The target was a LysR substrate-binding domain-containing protein from Hyphomicrobiales.

Target sequence: MTAGLSRHRLVVEADAHPNLMLRLLEPFAIHDVQPTRIRLDGPADGRIDPANLGGMRAEIAFVASHALAERLWARIDVMVPVRTSHLVSSALSEAAA

Starting minibinder: FRIEAIVYEAPSPRRAGNGEPEVVIEVRVRNEGGAPPTEAALREAEQIRARLRRIAERRRRRQ

Predicted complex (target, then binder):
């Protein structure tokens, strides 16, 4: 019974930073939420001037209550390198293996 | 570059003695255009793997 849990994907656009994903994962570690999938898209040369809007994009998929997902999102949205972030939520799929 | 990771539970043939499933972390690093990944990207991928493993280990201890 998974009542109260939902599938979430947190989508983050951020300044290029060598430890971006590690910083994004810190709230997940604090709240004992295991990401199930991540994706980090970085610049080819690893150096992007933040003023030029070049940067990195991260996606973190996880399962949590909606309230906890909102807390994780809120903590990430205020991080210094984060330009924008938003949370995509869906019900757990009954057909998912 | 792109780093992708997937975290899931799978049966472990090695088992720690009770057949409990093992958390598996798969990390892939690639560069656009087929160039080899940079040392920095590979280092970041390994740090991400370690962080994901630490989260999994903390969760298991809490159970």
């Amino acid at each position: 019974m998974t009542a109260g849990l939902s599938r979430h994907r947190l989508v983050v656009e951020a300044d290029a930073h060598p430890n971006l994903m590690l910083r994004l994962l810190e709230p997940f570690a604090i709240h004992d939420v295991q990401p199930t999938r991540i994706r980090l898209d970085g610049p080819a040369d690893g150096r992007i001037d933040p003023a030029n809007l070049g940067g990195m994009r991260a996606e973190i998929a996880f399962v949590a209550s909606h309230a906890l997902a909102e807390r994780l999102w809120a903590r990430i949205d205020v991080m210094v390198p984060v330009r924008t972030s938003h949370l995509v939520s869906s019900a757990l799929s009954e057909a998912a293996a | 570059f792109r780093i992708e990771a997937i975290v899931y539970e799978a049966p472990s043939p090695r088992r720690a003695g009770n057949g409990e499933p093992e958390v598996v972390i798969e990390v892939r690093v690639r560069n656009e255009g087929g160039a080899p990944p940079t040392e920095a990207a590979l280092r970041e991928a390994e740090q991400i793997r370690a962080r994901l493993r630490r989260i999994a280990e903390r969760r298991r201890r809490r159970q």

All structures and binding effects here were computed, and only experiments could confirm them.

The first candidate, P13A/N18P/E20Q, left predicted binding essentially unchanged. All three positions lay in binder loops and made no consistent target contact before or after, which probably explains the indifference. The starting sequence remained the working design.

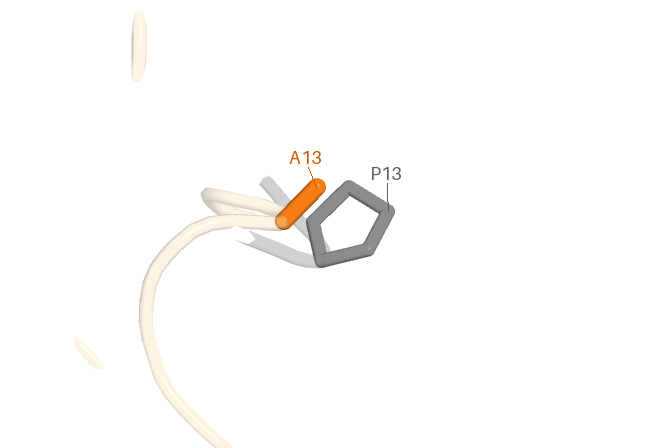
P13A, with no target residue near enough to draw; close-ups show old side chains in gray, new ones in orange and target residues in blue. Here and below, any dashes link polar atoms that lie close in one sampled model; the text follows the consensus of the predictions, so the two can differ.

F1L/I6T/E44R/I55M was predicted to improve binding and became the working design. On the binder's helix, Glu44 had only grazed the target, whereas Arg44 lay against target Pro18 and hydrogen-bonded to its backbone. Met55 kept the hydrophobic contacts with target Phe28 and Ala29 and exchanged Gln34 for Pro35. On the binder's first strand, Leu1 traded side-chain contacts with target Leu40, Gly42 and Pro43 for Ala44, while Thr6 stayed peripheral. No edit could be credited individually.

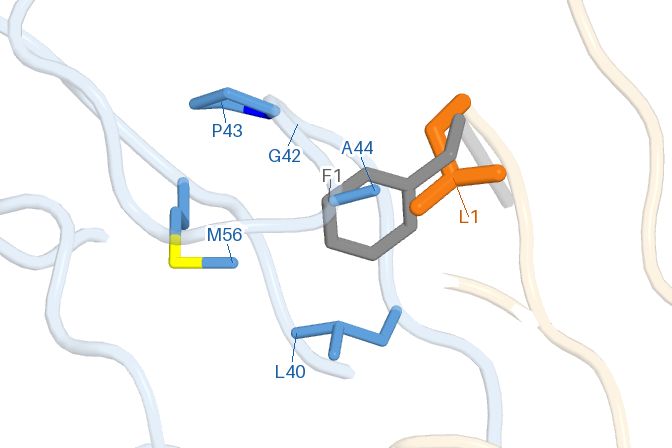
F1L beside target Leu40, Gly42, Pro43, Ala44 and Met56.

The calculation strongly disfavored A5S/I48T/M55L/R62F. No reliable pose emerged, so the new contacts were unknown. Binder Ala5 and Ile48 had both touched target Ile38, with Ile48 also reaching Met21, and placing hydroxyl groups against that nonpolar surface may have been costly.

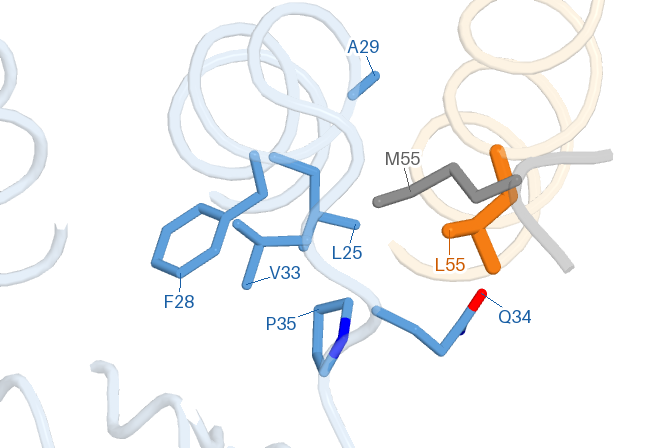
M55L overlaid on the earlier pose, near target Phe28, Ala29 and Pro35.

With R2M/E4N/A5L/V7H, predicted binding was weaker. Met2 lost the salt bridge to target Asp41, and Asn4 largely let go of target Arg39. Leu5 reached target Leu40 but lost the backbone hydrogen bond to Ile38, while His7 paired with target Arg37 instead of Thr36. The added bulk may have disturbed the pairing between binder and target strands.

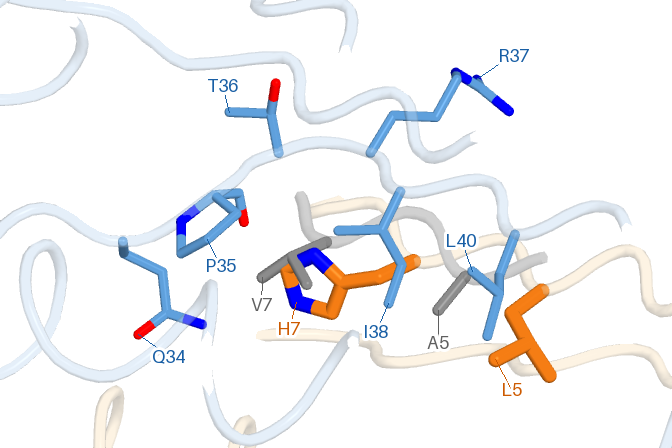
V7H and A5L along target Gln34 to Ile38 and Leu40, with the old binder overlaid on the new pose.

L1I/V7Y/M55E was expected to reduce affinity sharply, and the complex could not be modelled with confidence. Glu55 put a charge where methionine had met target Phe28, Ala29 and Pro35. Tyr7 added a large ring where valine had fitted against target Gln34 and Thr36. Either was a plausible cause.

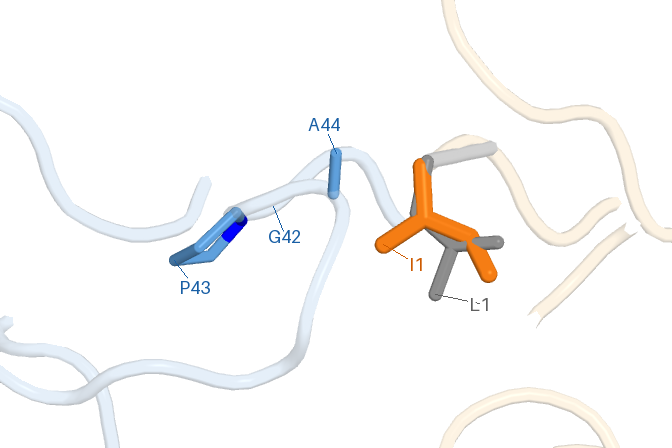
L1I next to target Gly42, Pro43 and Ala44.

L1F/N31E/A41N gave stronger predicted binding and was carried forward. The restored Phe1 settled against target Leu40, Met56 and the stretch around Gly42, adding a backbone hydrogen bond to Pro43. Binder Glu31 and Asn41 made no lasting contacts, although the unedited Glu32 now touched target Ala44. The broad aromatic ring offered the most direct explanation, suggesting that the earlier gain had come despite F1L, but the edit was not tested alone.

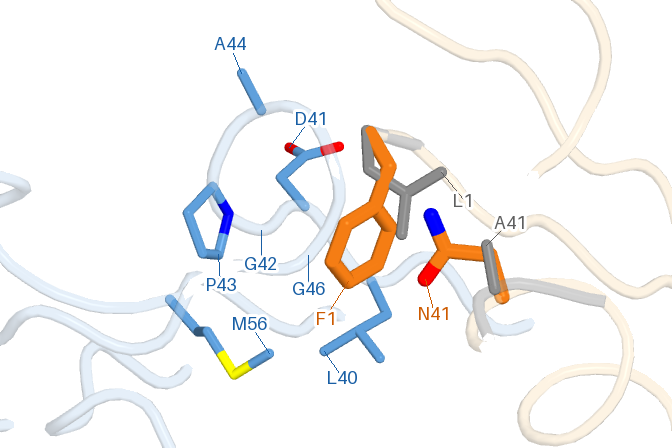
L1F and A41N with target Leu40 to Ala44, Gly46 and Met56.

E31K/A56V/R59I was predicted to impair binding. Near the end of the binder's helix, Arg59 had donated a hydrogen bond to the backbone of target Asp32. Ile59 touched target Asp32 and Gln34, but its side chain had no donor, which may account for the loss. Val56 kept its backbone bond to target Gln34, and Lys31 only brushed target Asp45.

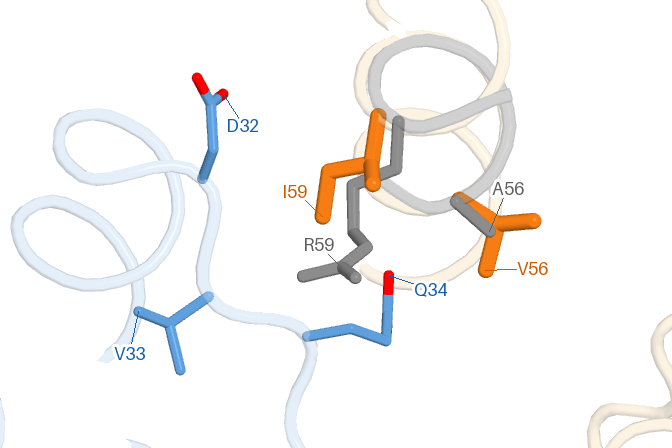
R59I and A56V facing target Asp32, Val33 and Gln34.

R44Y/M55L/R62E was disfavored by the calculation. Tyr44 exchanged the hydrogen bond to target Pro18 for bonds to the Leu20 and Met21 backbones and gained contacts nearby. However, Leu55 no longer reached target Phe28 or Pro35, and Glu62 replaced a salt bridge to target Asp32 with a like-charge pairing. Those costs may have outweighed anything the tyrosine added.

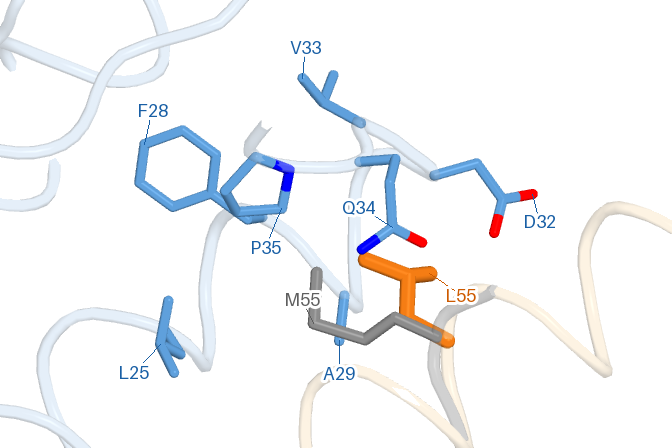
M55L among target Leu25, Phe28, Ala29 and Asp32 to Pro35.

Predicted binding was far weaker for R2T/I3R/A5L, and the pose shifted. Thr2 lost the salt bridge to target Asp41, while Arg3 and Leu5 lost their backbone bonds to target Leu40 and Ile38, respectively. Even the binder's unedited Phe1 came away from target Leu40 and Met56, suggesting that much of the strand had slipped.

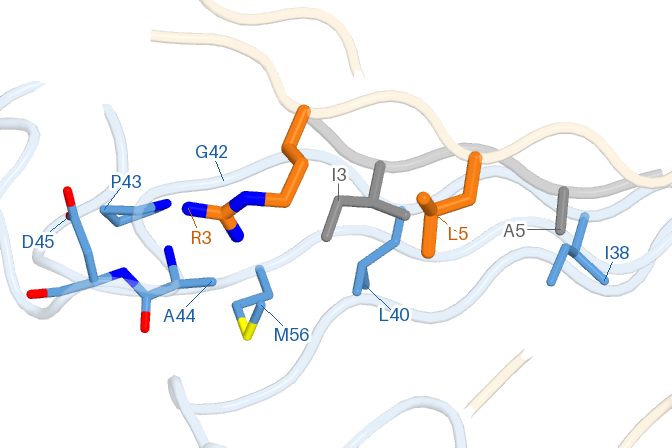
I3R and A5L near target Ile38, Leu40 and Ala44, with the old binder overlaid on the new pose.

F1V/I3L/V7H was predicted to impair binding severely. All three positions still made backbone hydrogen bonds to the target, but Val1 lost the one to target Pro43 and the ring's contacts with Leu40 and Met56. His7 also gave up valine's close fit against target Thr36. Strand pairing apparently needed support from well-fitting side chains.

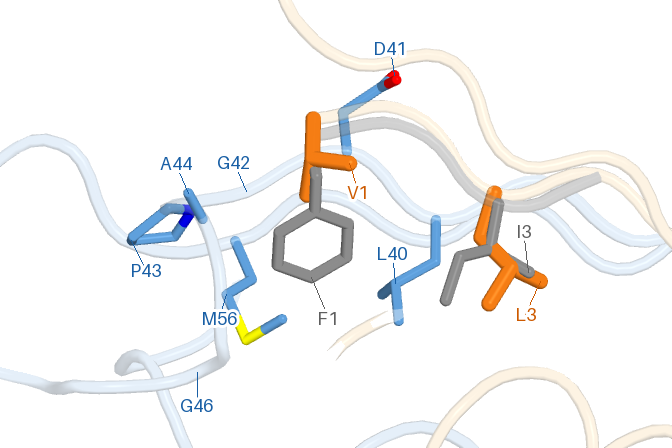
F1V and I3L beside target Leu40 to Ala44 and Met56.

For F1L/E4D/R58Y/R59S, the expected affinity fell. Asp4 gained a salt bridge to target Arg39, and Tyr58 met target Asp32. Against that, Leu1 retained only its backbone bond to target Gly42, and the short Ser59 lost arginine's hold on target Asp32 and Gln34. Both ends of the interface seemed to have loosened.

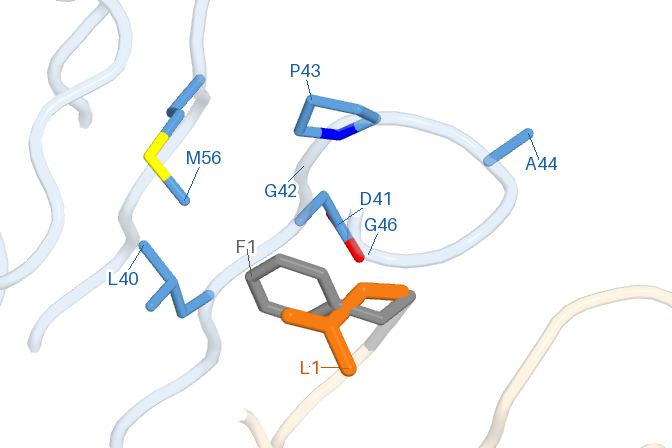
F1L with target Leu40, Gly42, Pro43 and Met56.

E4V/V7R/I48E/R58D was heavily disfavored by the calculation, which found no dependable binding mode. Binder Ile48 had rested on target Met21 and Ile38, where burying a carboxylate would probably be expensive. Replacing the binder's compact Val7 with a long, charged side chain could also have contributed.

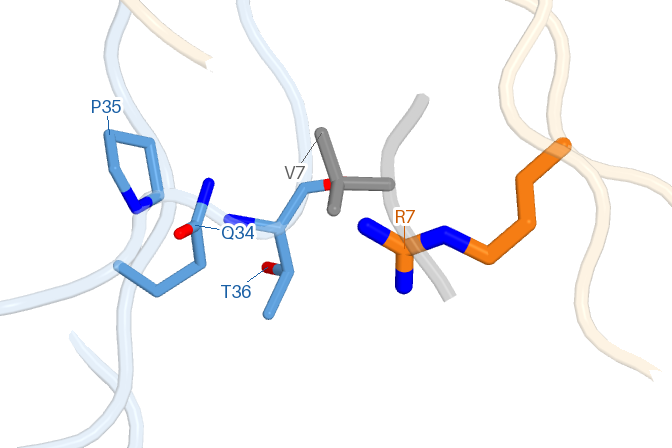
V7R overlaid on the earlier pose, beside target Gln34, Pro35 and Thr36.

F1Q/R44Q/I48T/A56R made predicted binding much weaker. Gln1 kept only the backbone bond to target Gly42, and Thr48 held on to target Met21 but lost Ile38. Arg56 preserved the backbone bond to target Gln34. Gln44 added hydrogen bonds to the backbones of target Leu20 and Met21, but these apparently could not compensate for the lost hydrophobic contact.

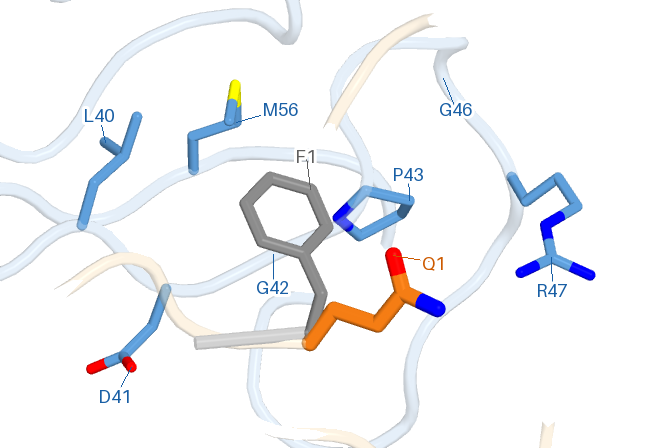
F1Q near target Leu40 to Pro43, Gly46, Arg47 and Met56.

A large drop in affinity was expected from R2K/A5Q/Q47Y/M55Y. The binder's placement was too uncertain to read contacts from. Crowding was one possibility, since Gln5 replaced a small residue facing target Ile38, and Tyr55 put a rigid ring where flexible methionine had fitted among target Phe28, Ala29 and Pro35.

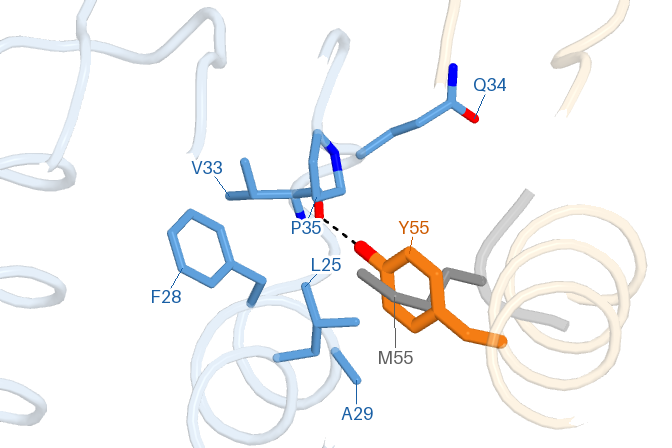
M55Y with target Leu25, Phe28, Ala29 and Pro35.

I3W/A5N/V7T was also predicted to weaken binding greatly, again without a trustworthy pose. The original residues had formed backbone hydrogen bonds to target Leu40, Ile38 and Thr36, respectively. Alternate residues in a strand point the same way, so these edits put bulk and polarity on one face and may have prevented pairing.

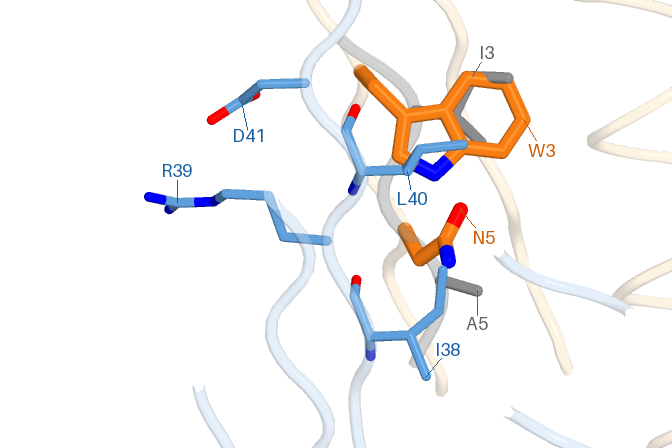
I3W and A5N overlaid on the earlier pose, along target Ile38 to Asp41.

The calculation disfavored R2H/R51F/L52Y. His2 replaced the salt bridge to target Asp41 with a hydrogen bond. On the binder's helix, Phe51 left target Leu22 and extended to Phe28, Ala29 and Pro35, while Tyr52 reached target Ile38. Meanwhile, binder Ala5 lost its side-chain contact with that isoleucine, and Arg44 lost its bond to target Pro18. The new rings may have made their contacts at the expense of existing ones.

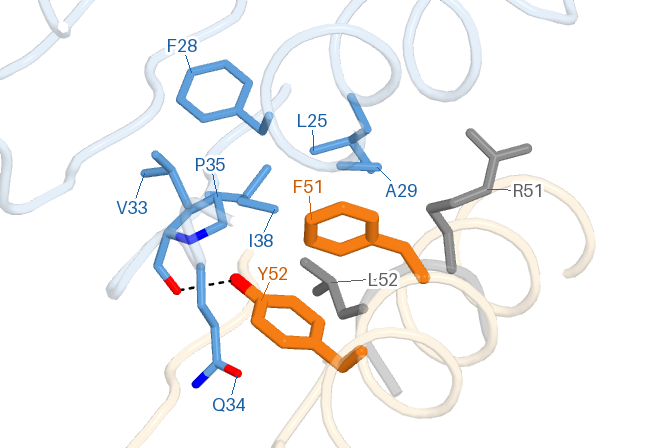
R51F and L52Y facing target Leu25, Phe28, Ala29, Pro35 and Ile38.

R2L/I3F/E4D/A56N was expected to reduce affinity substantially. Leu2 gave up arginine's salt bridge to target Asp41 and its contact with Arg39. Yet Phe3 gained contacts with target Ile38 and Leu40, Asp4 formed a salt bridge to target Arg37, and Asn56 kept its backbone bond. Losing Arg2 may have mattered, but the contacts did not explain the size of the drop.

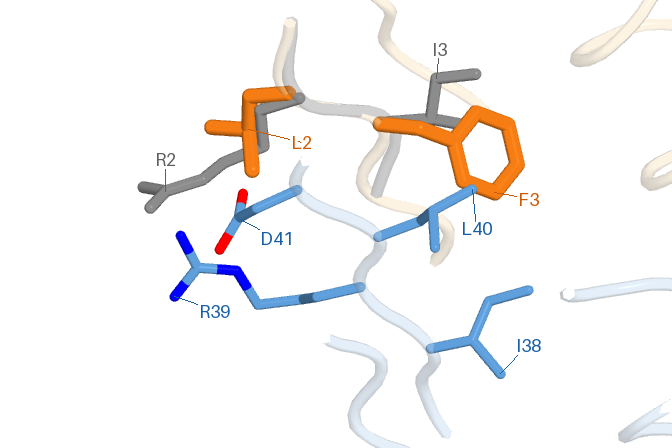
I3F and R2L beside target Ile38, Arg39, Leu40 and Asp41.

P21L/R51L/E57D was expected to enhance affinity and became the working design. Leu51 gave up a hydrogen bond to the backbone of target Leu22 but stayed against Leu22 and Leu25, a nonpolar patch that plausibly suited leucine better than arginine. Binder Thr38 also gained a contact with target Asp45. Leu21, on the binder's second strand, and Asp57, on its helix, had no stable target contacts, though they could have acted through the fold.

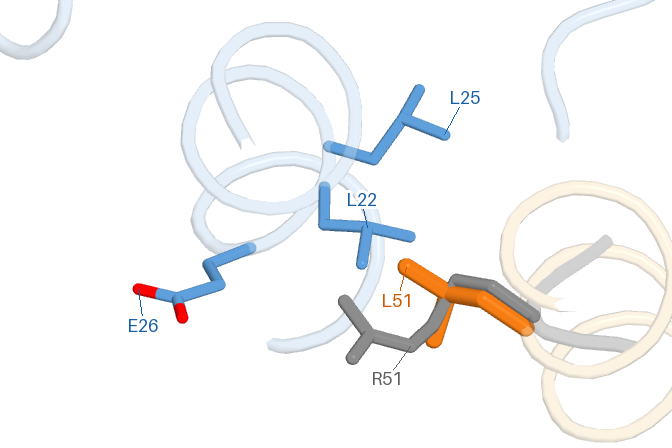
R51L next to target Leu22, Leu25 and Glu26.

F1M/E32Q/R44F led to weaker predicted binding. Met1 kept the backbone bond to target Gly42 and touched Ala44, but lost Leu40, Pro43 and Met56. In a binder loop, Gln32 let go of target Ala44. Phe44 exchanged the hydrogen bond to target Pro18 for nonpolar contacts with Leu22 and Leu40. The missing ring at position 1 was again a likely contributor.

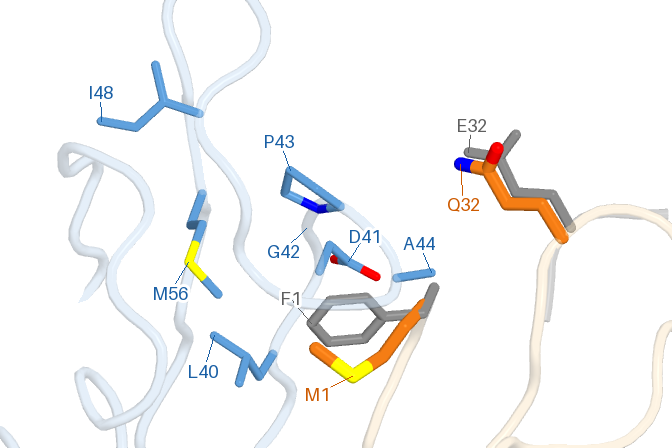
F1M and E32Q with target Leu40 to Ala44, Ile48 and Met56.

The best design overall was the one produced by P21L/R51L/E57D. Relative to the start it carried I6T/P21L/N31E/A41N/E44R/R51L/I55M/E57D, with far stronger predicted binding and a confidently modelled interface.

Final sequence: FRIEATVYEAPSPRRAGNGELEVVIEVRVREEGGAPPTEANLRRAEQIRALLRRMADRRRRRQ

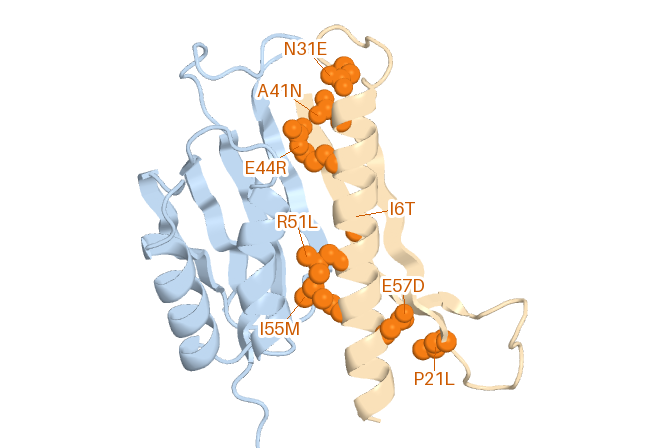
The final complex, with the target in pale blue, the binder in pale orange and side chains that differ from the start as orange spheres.

Taken together, the predictions favored a binder strand paired with target Thr36 to Pro43 through the backbones of positions 1, 3, 5 and 7. The preferred side chains were an aromatic Phe1 against target Leu40 and Met56, Arg2 for the salt bridge to target Asp41, an aliphatic Ile3, a small Ala5 and a compact Val7. On the binder's helix, they favored a nonpolar face of Ile48, Leu51, Leu52 and Met55 covering target Met21, Leu22, Leu25, Phe28, Ala29 and Pro35. Binder Arg44 and Arg59 flanked that face, donating hydrogen bonds to the backbones of target Pro18 and Asp32.

Because edits always came in groups, these preferences remained inferences. Within that limit, the calculations argued against removing the ring at binder position 1, enlarging position 5 or 7, making position 48 polar, replacing Met55 with leucine, tyrosine or glutamate, and placing an acid beside target Asp32. Candidates that gained new contacts while sacrificing the strand pairing or the hydrophobic fit were repeatedly predicted to bind more weakly.